# Fitting a nanobody to a Pseudomonas DUF3509 protein

How can one binding surface suit greasy helical side chains, charged groups and the polar backbone of a strand? This site on a DUF3509 domain-containing protein from Pseudomonas presents all three, so a binder must bury hydrocarbon without stranding polar atoms. The structures and binding effects described here all come from computational prediction, not laboratory measurement.

The target sequence is: MSPERIAEILEQYLPFYECRISREADGQLTLHFDSRVTTRTHFTIPGVQPELITSEPAVRALSRALGNEFALVRAGQRRAPQVAAFGLHQGR

The starting binder, a 124-residue nanobody, is: QVKLEESGGGLVQAGGSLRLSCAASERTSNIFAMAWFRQAPGAEREFVAVISTDDGDTYYADSVKGRFTISRDNAKVTVYLQMNNLKREDTAVYFCAVLMLRRGGGRFKLIDYWGQGTQVTVSS

Co-folded model of the target and the binder:
């Protein structure tokens, strides 16, 4: 799957962001996201191995995880290094 | 560092079922997805199934949809693959993987850990 196709899928699931992918010297990818609605909001995900995102289903799962993380950072709702909305809320 | 231990592989007749398990060595809330991949001899590793840890959404490769079910145990960092109606084409080494996002210094880092793999052999 080409980096351009990966970026298209990511933007499909993250419509408030422009996605750009750059290739590192060792063949790993860096994903860049710029918010379309919030000025100066930029996120990067370096060191992505291409084999993790070679299928459309894998890119969709990543898109949902990134969307959740981006939303939490924007809202300022992250309370600990471990994300409270994931896995740690076990019946109380 | 997360270590992954897969189990449940083996030899099974076509039409049969197997359940794979993969346990992570430590709990961490940083895991955003758990997945299964497989690799047949001479082929590239291919995606099988993924589960999101935040809302439990699942996605499947077309070749296994309707036959395989991915699930997880929230109390333990354990992912399962229930494989039904197995076919010879399902013969492969199955790898579990966990994907993590870590925020450090204003950036996100994607981190992947992989198990050693478990052999599934489907006889005709």
């Amino acid at each position: 799957m080409s980096p351009e196709r990966i970026a298209e899928i990511l933007e499909q699931y993250l419509p408030f962001y422009e996605c750009r992918i750059s290739r590192e010297a060792d063949g790993q990818l860096t994903l860049h996201f710029d918010s379309r609605v919030t000025t100066r909001t930029h996120f990067t995900i370096p060191g992505v191995q291409p084999e993790l995102i070679t299928s459309e289903p894998a890119v969709r799962a990543l898109s949902r995880a990134l969307g959740n993380e981006f939303a939490l950072v924007r809202a300022g709702q992250r309370r600990a290094p471990q994300v409270a909305a994931f896995g740690l809320h076990q019946g109380r | 560092q997360v270590k992954l231990e897969e189990s449940g592989g083996g030899l099974v007749q076509a039409g049969g079922s197997l359940r794979l398990s993969c346990a992570a060595s430590e709990r961490t809330s940083n895991i955003f997805a758990m997945a299964w991949f497989r690799q047949a001899p001479g082929a590239e590793r291919e995606f099988v199934a993924v589960i999101s840890t935040d809302d439990g959404d699942t996605y499947y490769a077309d070749s296994v949809k309707g036959r395989f079910t991915i699930s997880r145990d929230n109390a333990k960092v354990t992912v399962y693959l229930q494989m039904n109606n197995l076919k010879r084409e399902d013969t492969a080494v199955y790898f579990c993987a966990v994907l993590m996002l870590r925020r450090g210094g204003g950036r996100f880092k994607l981190i992947d850990y992989w198990g050693q793999g478990t052999q599934v052999t489907v006889s005709s």

Numbering runs sequentially along each chain, without an antibody scheme. Each candidate edits the best binder so far, called the reference.

## 1. Positions 29, 106 and 107

Were the binder to carry leucine in place of Ser29, asparagine in place of Gly106 and threonine in place of Arg107, how would it fare?

It is predicted to bind better than the starting design. In the CDR3 loop, where glycine has no steady contact, Asn106 lies against target Phe43 and hydrogen-bonds to the backbones of His42 and Thr44. Binder Thr107 hydrogen-bonds to target Thr44, which arginine only grazes, and meets Pro46. Position 29 in CDR1 stays unengaged. Better pairing with the target's strand is a plausible cause, though no edit is isolated. All three carry forward.

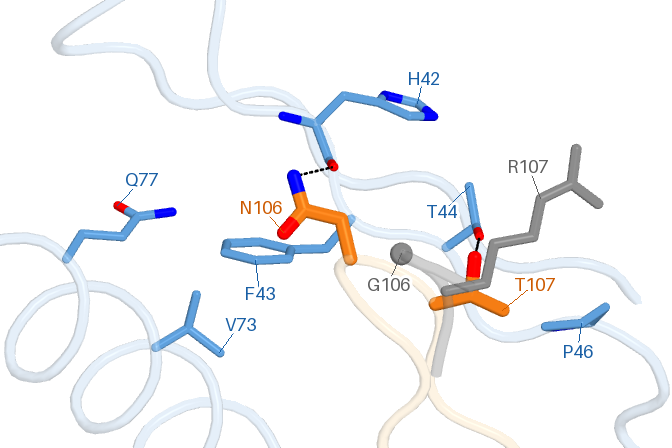
Asparagine in place of Gly106 and threonine in place of Arg107, with old side chains gray, new ones orange, and target residues including His42, Phe43, Thr44 and Pro46 blue. Throughout, dashed lines are the polar contacts of just the one model drawn; the text goes by what most predictions agree on, which may be fewer bonds.

## 2. Positions 32, 57 and 108

What happens to affinity with tyrosine in place of Phe32, glutamine in place of Asp57 and leucine in place of Phe108?

Predicted affinity decreases, and the reference stays. There, binder Phe32 covers target Leu62 and Ala65, binder Asp57 pairs with target Arg64, and binder Phe108 nestles among target Phe43, Glu69, Phe70 and Val73. The candidate cannot be placed reliably, so its contacts cannot show which edit hurts.

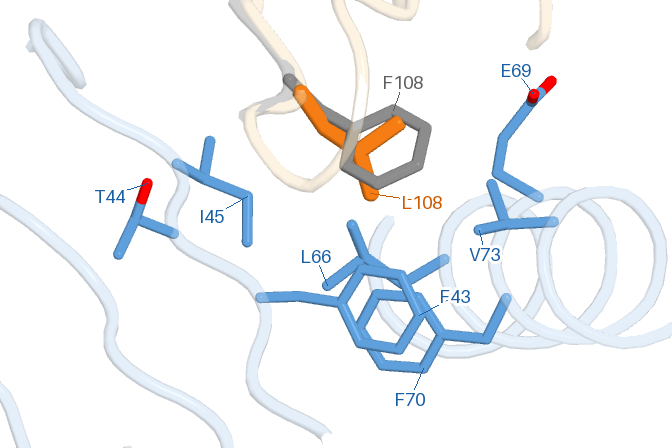
Leucine in place of Phe108, with target Phe43, Glu69, Phe70 and Val73.

## 3. Position 110

Does tyrosine in place of Leu110 leave the target more firmly bound?

No, less firmly in this prediction, so leucine stays. This CDR3 leucine touches target Leu62, a natural hydrophobic match. With tyrosine the complex is too uncertain to reveal a cause.

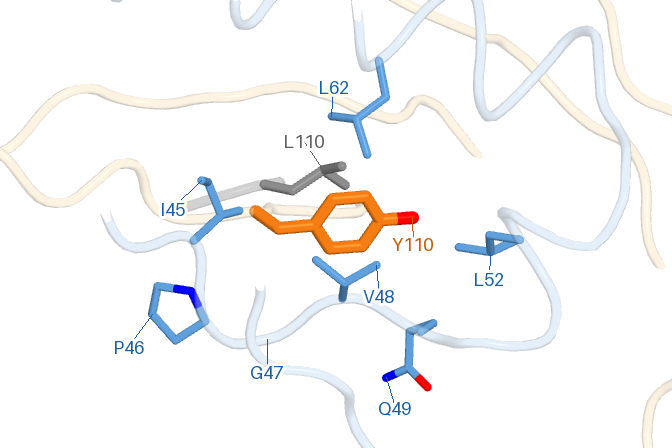
Tyrosine in place of Leu110, with target Val48, Leu52 and Leu62.

## 4. Position 108

Is tyrosine in place of Phe108 expected to enhance or reduce affinity?

It is expected to do neither. The ring still meets target Phe43, Glu69 and Phe70, and the backbone bond to Thr44 survives. Contact with target Val73 goes, while binder Leu110 reaches target Val48. The added hydroxyl seems tolerated but unrewarded, and phenylalanine stays.

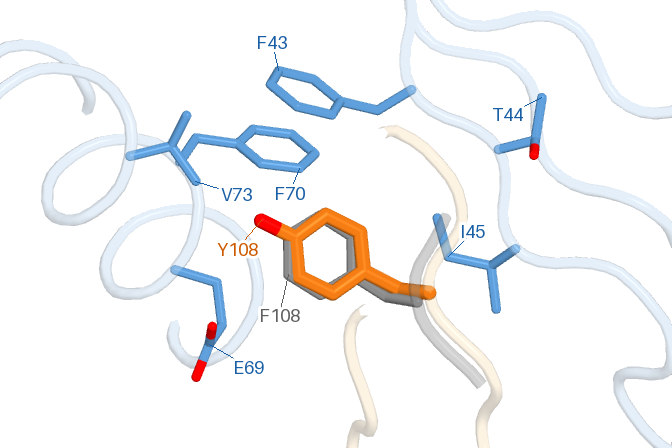
Tyrosine in place of Phe108, with target Phe43, Thr44, Glu69, Phe70 and Val73.

## 5. Position 112

How would a binder with alanine in place of Asp112 compare with the reference?

It is predicted to bind better. Both side chains at this CDR3 position rest against target Leu52, and binder Leu110 gains contact with target Val48. Alanine probably spares the cost of holding a water-loving carboxylate against hydrocarbon. The edit carries forward.

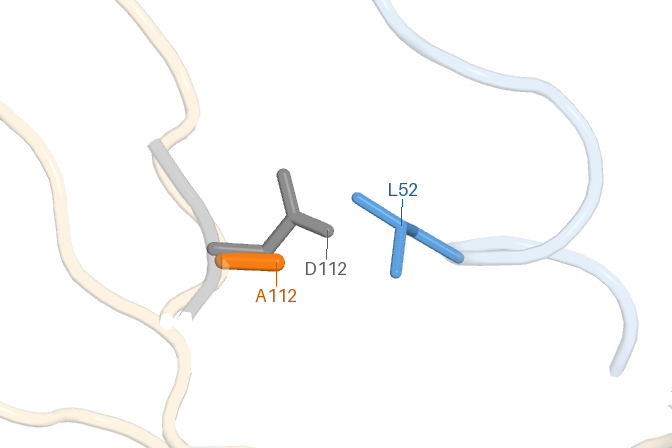
Alanine in place of Asp112, with target Leu52.

## 6. Position 106

How does leucine in place of Asn106 affect affinity?

There is no discernible effect on computed affinity. Leucine gives up the hydrogen bond to target His42 but keeps the contact with Phe43 and the backbone pairing with Thr44. The lost bond therefore looks dispensable. Asparagine stays.

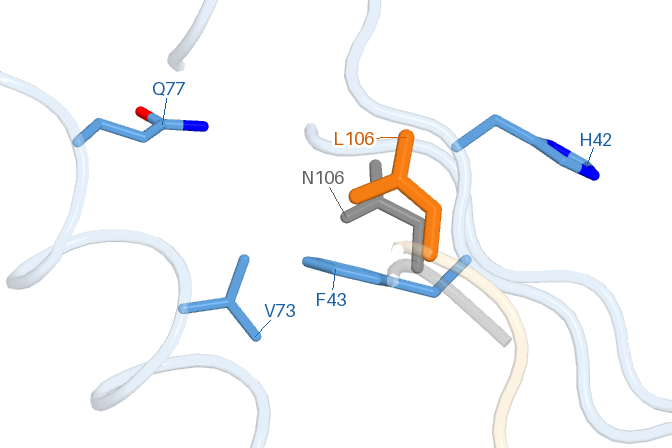
Leucine in place of Asn106, with target His42, Phe43, Val73 and Gln77.

## 7. Position 106

Is the target held more firmly with glycine in place of Asn106?

No, the modelled hold is weaker, and asparagine remains. Glycine only brushes target His42, Phe43 and Thr44, and binder Asp55 loses a salt bridge to target Arg64. Since leucine and asparagine both serve, this position seems to need a side chain that meets the strand and restrains the loop's backbone.

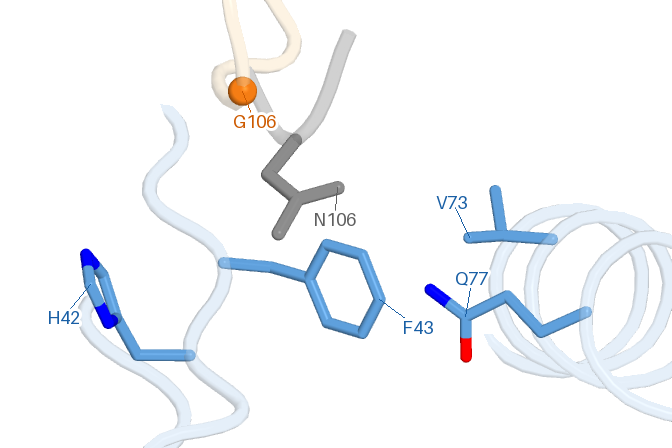
Glycine in place of Asn106, with target His42, Phe43, Val73 and Gln77.

## 8. Position 99

Should alanine in place of Leu99 enhance affinity or reduce it?

It is expected to reduce affinity greatly. Binder Leu99 only skims target Leu52, yet with alanine that contact fades, the binder shifts, and framework Trp114 also leaves target Leu52. The leucine may support the shape of CDR3 from within, and it is retained.

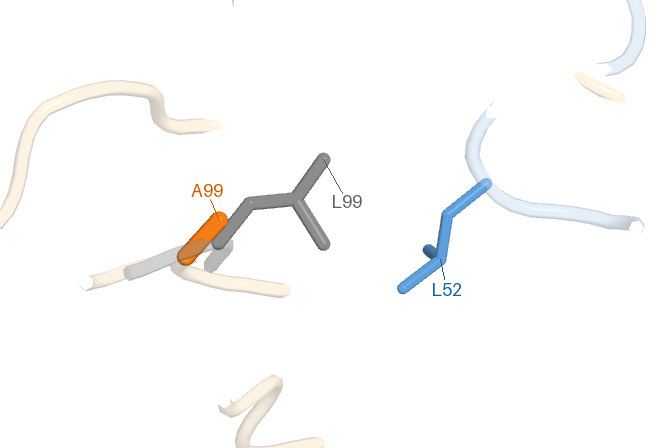
Alanine in place of Leu99, with target Leu52.

## 9. Positions 54, 101 and 110

Were the binder to carry valine in place of Asp54, isoleucine in place of Leu101 and tyrosine in place of Leu110, how would it fare?

It is predicted to bind far worse, and none of the edits is kept. Binder position 54 trades a glancing contact with target Arg64 for contact with Asn68. Binder Ile101 keeps target Leu66 but loses Ala65, while Tyr110 meets the same target residues as leucine. Lost charge near the arginine or altered branching at 101 could matter, but this candidate cannot separate them.

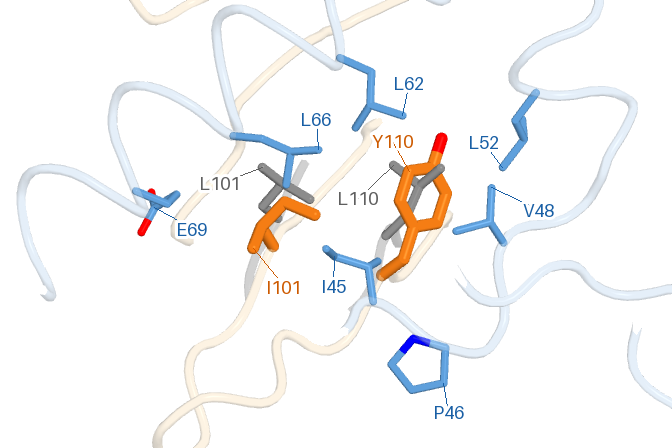
Tyrosine in place of Leu110 and isoleucine in place of Leu101, with target Val48, Leu52, Leu62 and Leu66.

## 10. Position 32

What does proline in place of Phe32 do to affinity?

Predicted affinity is about the same. The CDR1 ring's contacts with target Leu62 and Ala65 disappear, and proline makes no lasting replacement, suggesting that they contribute little overall. The reference keeps phenylalanine.

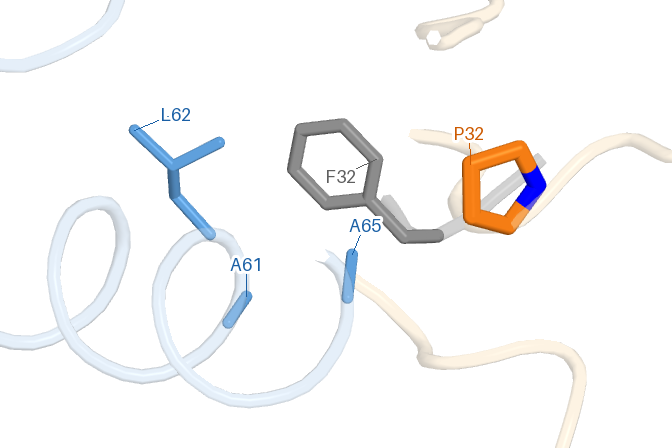
Proline in place of Phe32, with target Ala61, Leu62 and Ala65.

## 11. Position 57

Does asparagine in place of Asp57 tighten the hold on the target?

No, the predicted hold is just as firm. In this comparison neither CDR2 residue engages the target consistently, which may be why removing the charge matters little. Aspartate stays.

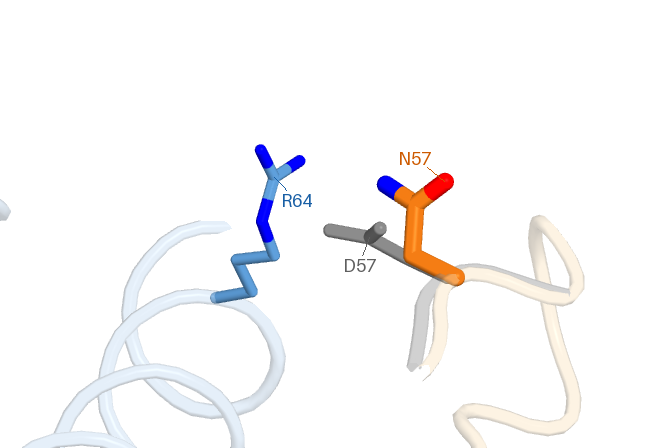
Asparagine in place of Asp57, with target Arg64 and the old binder laid onto the new pose.

## 12. Positions 100, 107 and 111

Are valine in place of Met100, serine in place of Thr107 and threonine in place of Ile111 together expected to enhance or reduce affinity?

They are expected to reduce it, and are dropped. Serine preserves the hydrogen bond to target Thr44 but, lacking threonine's methyl group, loses Pro46. Binder positions 100 and 111 have no steady target contact before or after, though they could shape CDR3, so serine cannot take sole blame.

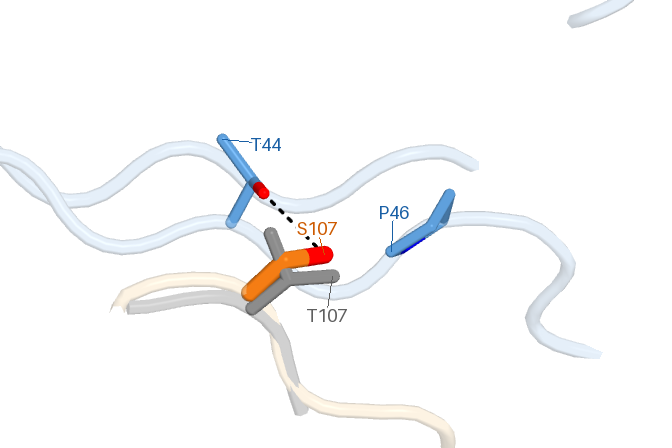
Serine in place of Thr107, with target Thr44 and Pro46.

## 13. Position 110

How would the present reference fare with tyrosine in place of Leu110 as its only edit?

It is predicted to bind better, and tyrosine carries forward. The ring keeps leucine's contacts with target Val48, Leu52 and Leu62 and extends to Ile53, and the residue hydrogen-bonds to the backbone of target Leu52.

Candidate 3 differs from this one only in having Asp112, so tyrosine's benefit appears to depend on the nearby alanine. The result also points to the edits at 54 and 101, separately or together, as the trouble in candidate 9.

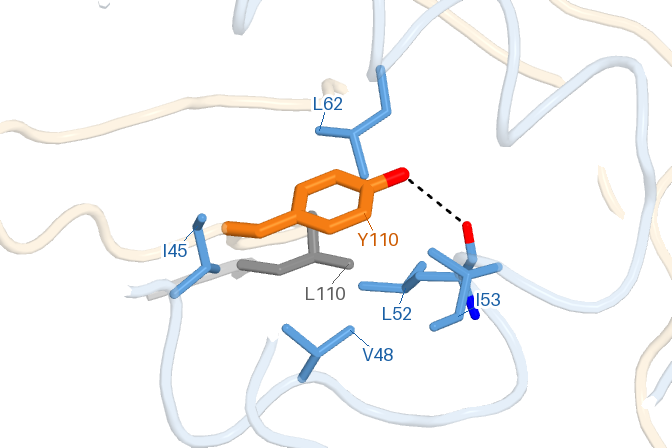
Tyrosine in place of Leu110, with target Val48, Leu52, Ile53 and Leu62.

## 14. Position 110

What is the effect on affinity of isoleucine in place of Tyr110?

Computed affinity falls sharply, so tyrosine stays. Isoleucine touches target Ile45 and Leu62 but loses Val48, Leu52, Ile53 and the hydrogen bond. Elsewhere, binder Leu101 leaves target Leu62, while binder Tyr59 gains a hydrogen bond to target Arg64. A shorter side chain that branches near the backbone apparently cannot span this patch.

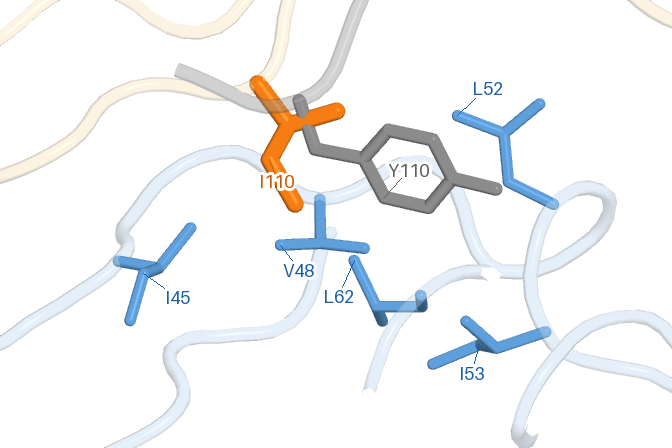
Isoleucine in place of Tyr110, with target Ile45, Val48, Leu52, Ile53 and Leu62.

## 15. Position 107

Would leucine in place of Thr107 leave the target more firmly bound?

No, it is predicted to be bound much less firmly. Leucine lies against target Thr44 and Pro46 but lacks threonine's hydrogen bond to Thr44. A compact side chain with a hydroxyl seems to suit this strand better than extra hydrocarbon. Threonine stays.

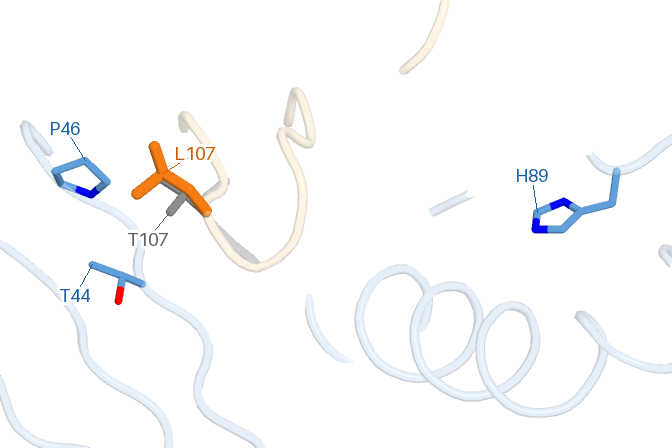
Leucine in place of Thr107, with target Thr44, Pro46 and His89.

## 16. Position 52

Is leucine in place of the binder's Ser52 expected to raise or lower affinity?

It is expected to raise it. This CDR2 serine hardly reaches target Ala61, whereas leucine settles against both Ala61 and Arg64, probably filling spare space along the helix. Binder Tyr59 gains a hydrogen bond to target Arg64, although binder Leu101 loses target Leu62. The edit carries forward.

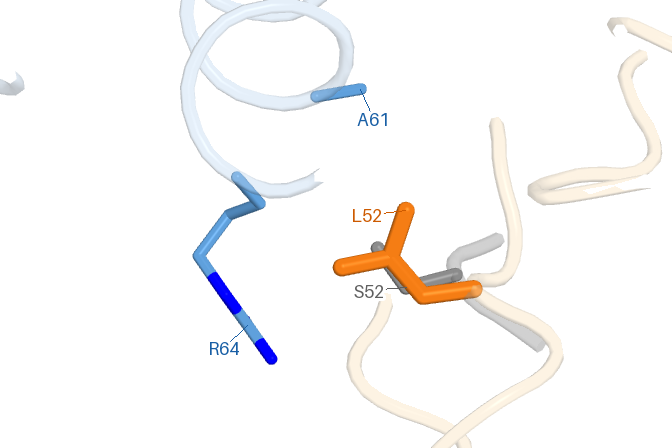
Leucine in place of binder Ser52, with target Ala61 and Arg64.

## 17. Position 57

Were the binder to carry serine in place of Asp57, how would it compare?

Its predicted binding is on par with the reference. Aspartate here forms a salt bridge with target Arg64, and serine substitutes a hydrogen bond. Binder Asp54 and Asp55 also pair with that arginine in the reference, perhaps making this charge redundant. Aspartate stays.

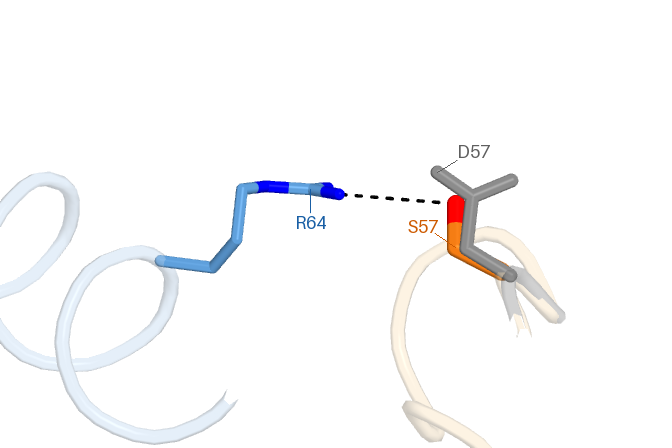
Serine in place of Asp57, with target Arg64.

## 18. Position 110

How does affinity respond to phenylalanine in place of Tyr110?

Predicted affinity decreases, and tyrosine stays. Phenylalanine retains target Val48, Leu52 and Leu62, adding Gly47 and a backbone bond to Pro46. Binder Leu99, Phe108 and Trp114 gain contacts too. However, binder Phe32 loses target Leu62, binder Leu52 loses target Ala61, and binder Arg45 loses its salt bridge to target Glu51.

Tyrosine's earlier hydrogen bond is not seen in this reference, so its loss is no simple explanation. The hydroxyl may instead influence how the whole binder sits.

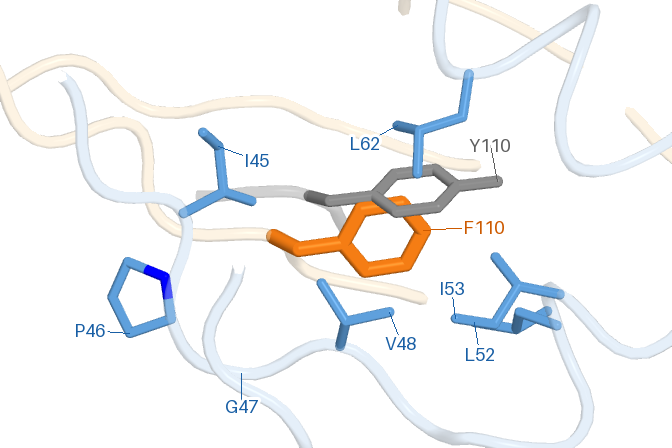
Phenylalanine in place of Tyr110, with target Pro46, Gly47, Val48, Leu52 and Leu62.

## What does this target want from a binder?

The best design is candidate 16, which carries Leu29, Leu52, Asn106, Thr107, Tyr110 and Ala112. It is predicted to bind far better than the start, with a confidently modelled interface.

Its sequence is: QVKLEESGGGLVQAGGSLRLSCAASERTLNIFAMAWFRQAPGAEREFVAVILTDDGDTYYADSVKGRFTISRDNAKVTVYLQMNNLKREDTAVYFCAVLMLRRGGNTFKYIAYWGQGTQVTVSS

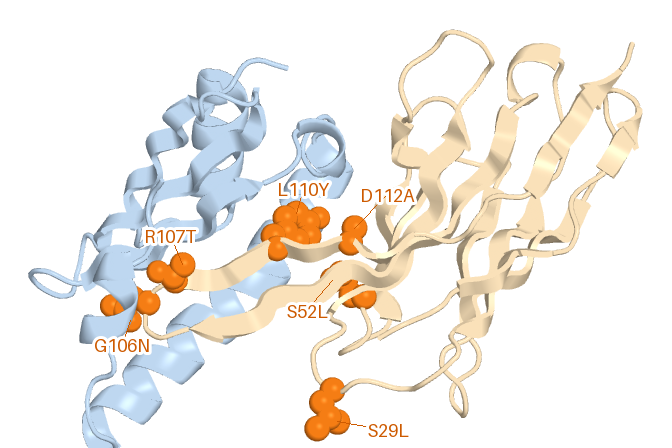
The whole final complex, with the target pale blue, the binder pale orange and side chains that differ from the start as orange spheres.

The predictions favor a CDR3 that pairs its backbone with target Thr44. That stretch does best with asparagine or leucine at binder position 106 and threonine at 107, and accepts phenylalanine or tyrosine at 108. Against the hydrophobic patch of target Val48, Leu52 and Leu62, they favor binder Tyr110 together with a small, uncharged Ala112, with Leu99 kept as a likely support. Along the target's helix, they favor leucine at binder position 52, beside aspartates that meet target Arg64. Binder positions 32 and 57 tolerate the single edits tried.

The predictions argue against glycine at binder position 106, leucine at 107, alanine at 99, isoleucine or phenylalanine at 110, and Tyr110 combined with Asp112. Overall, they favor well-fitted nonpolar surface against the helices, with hydrogen bonding preserved along the strand.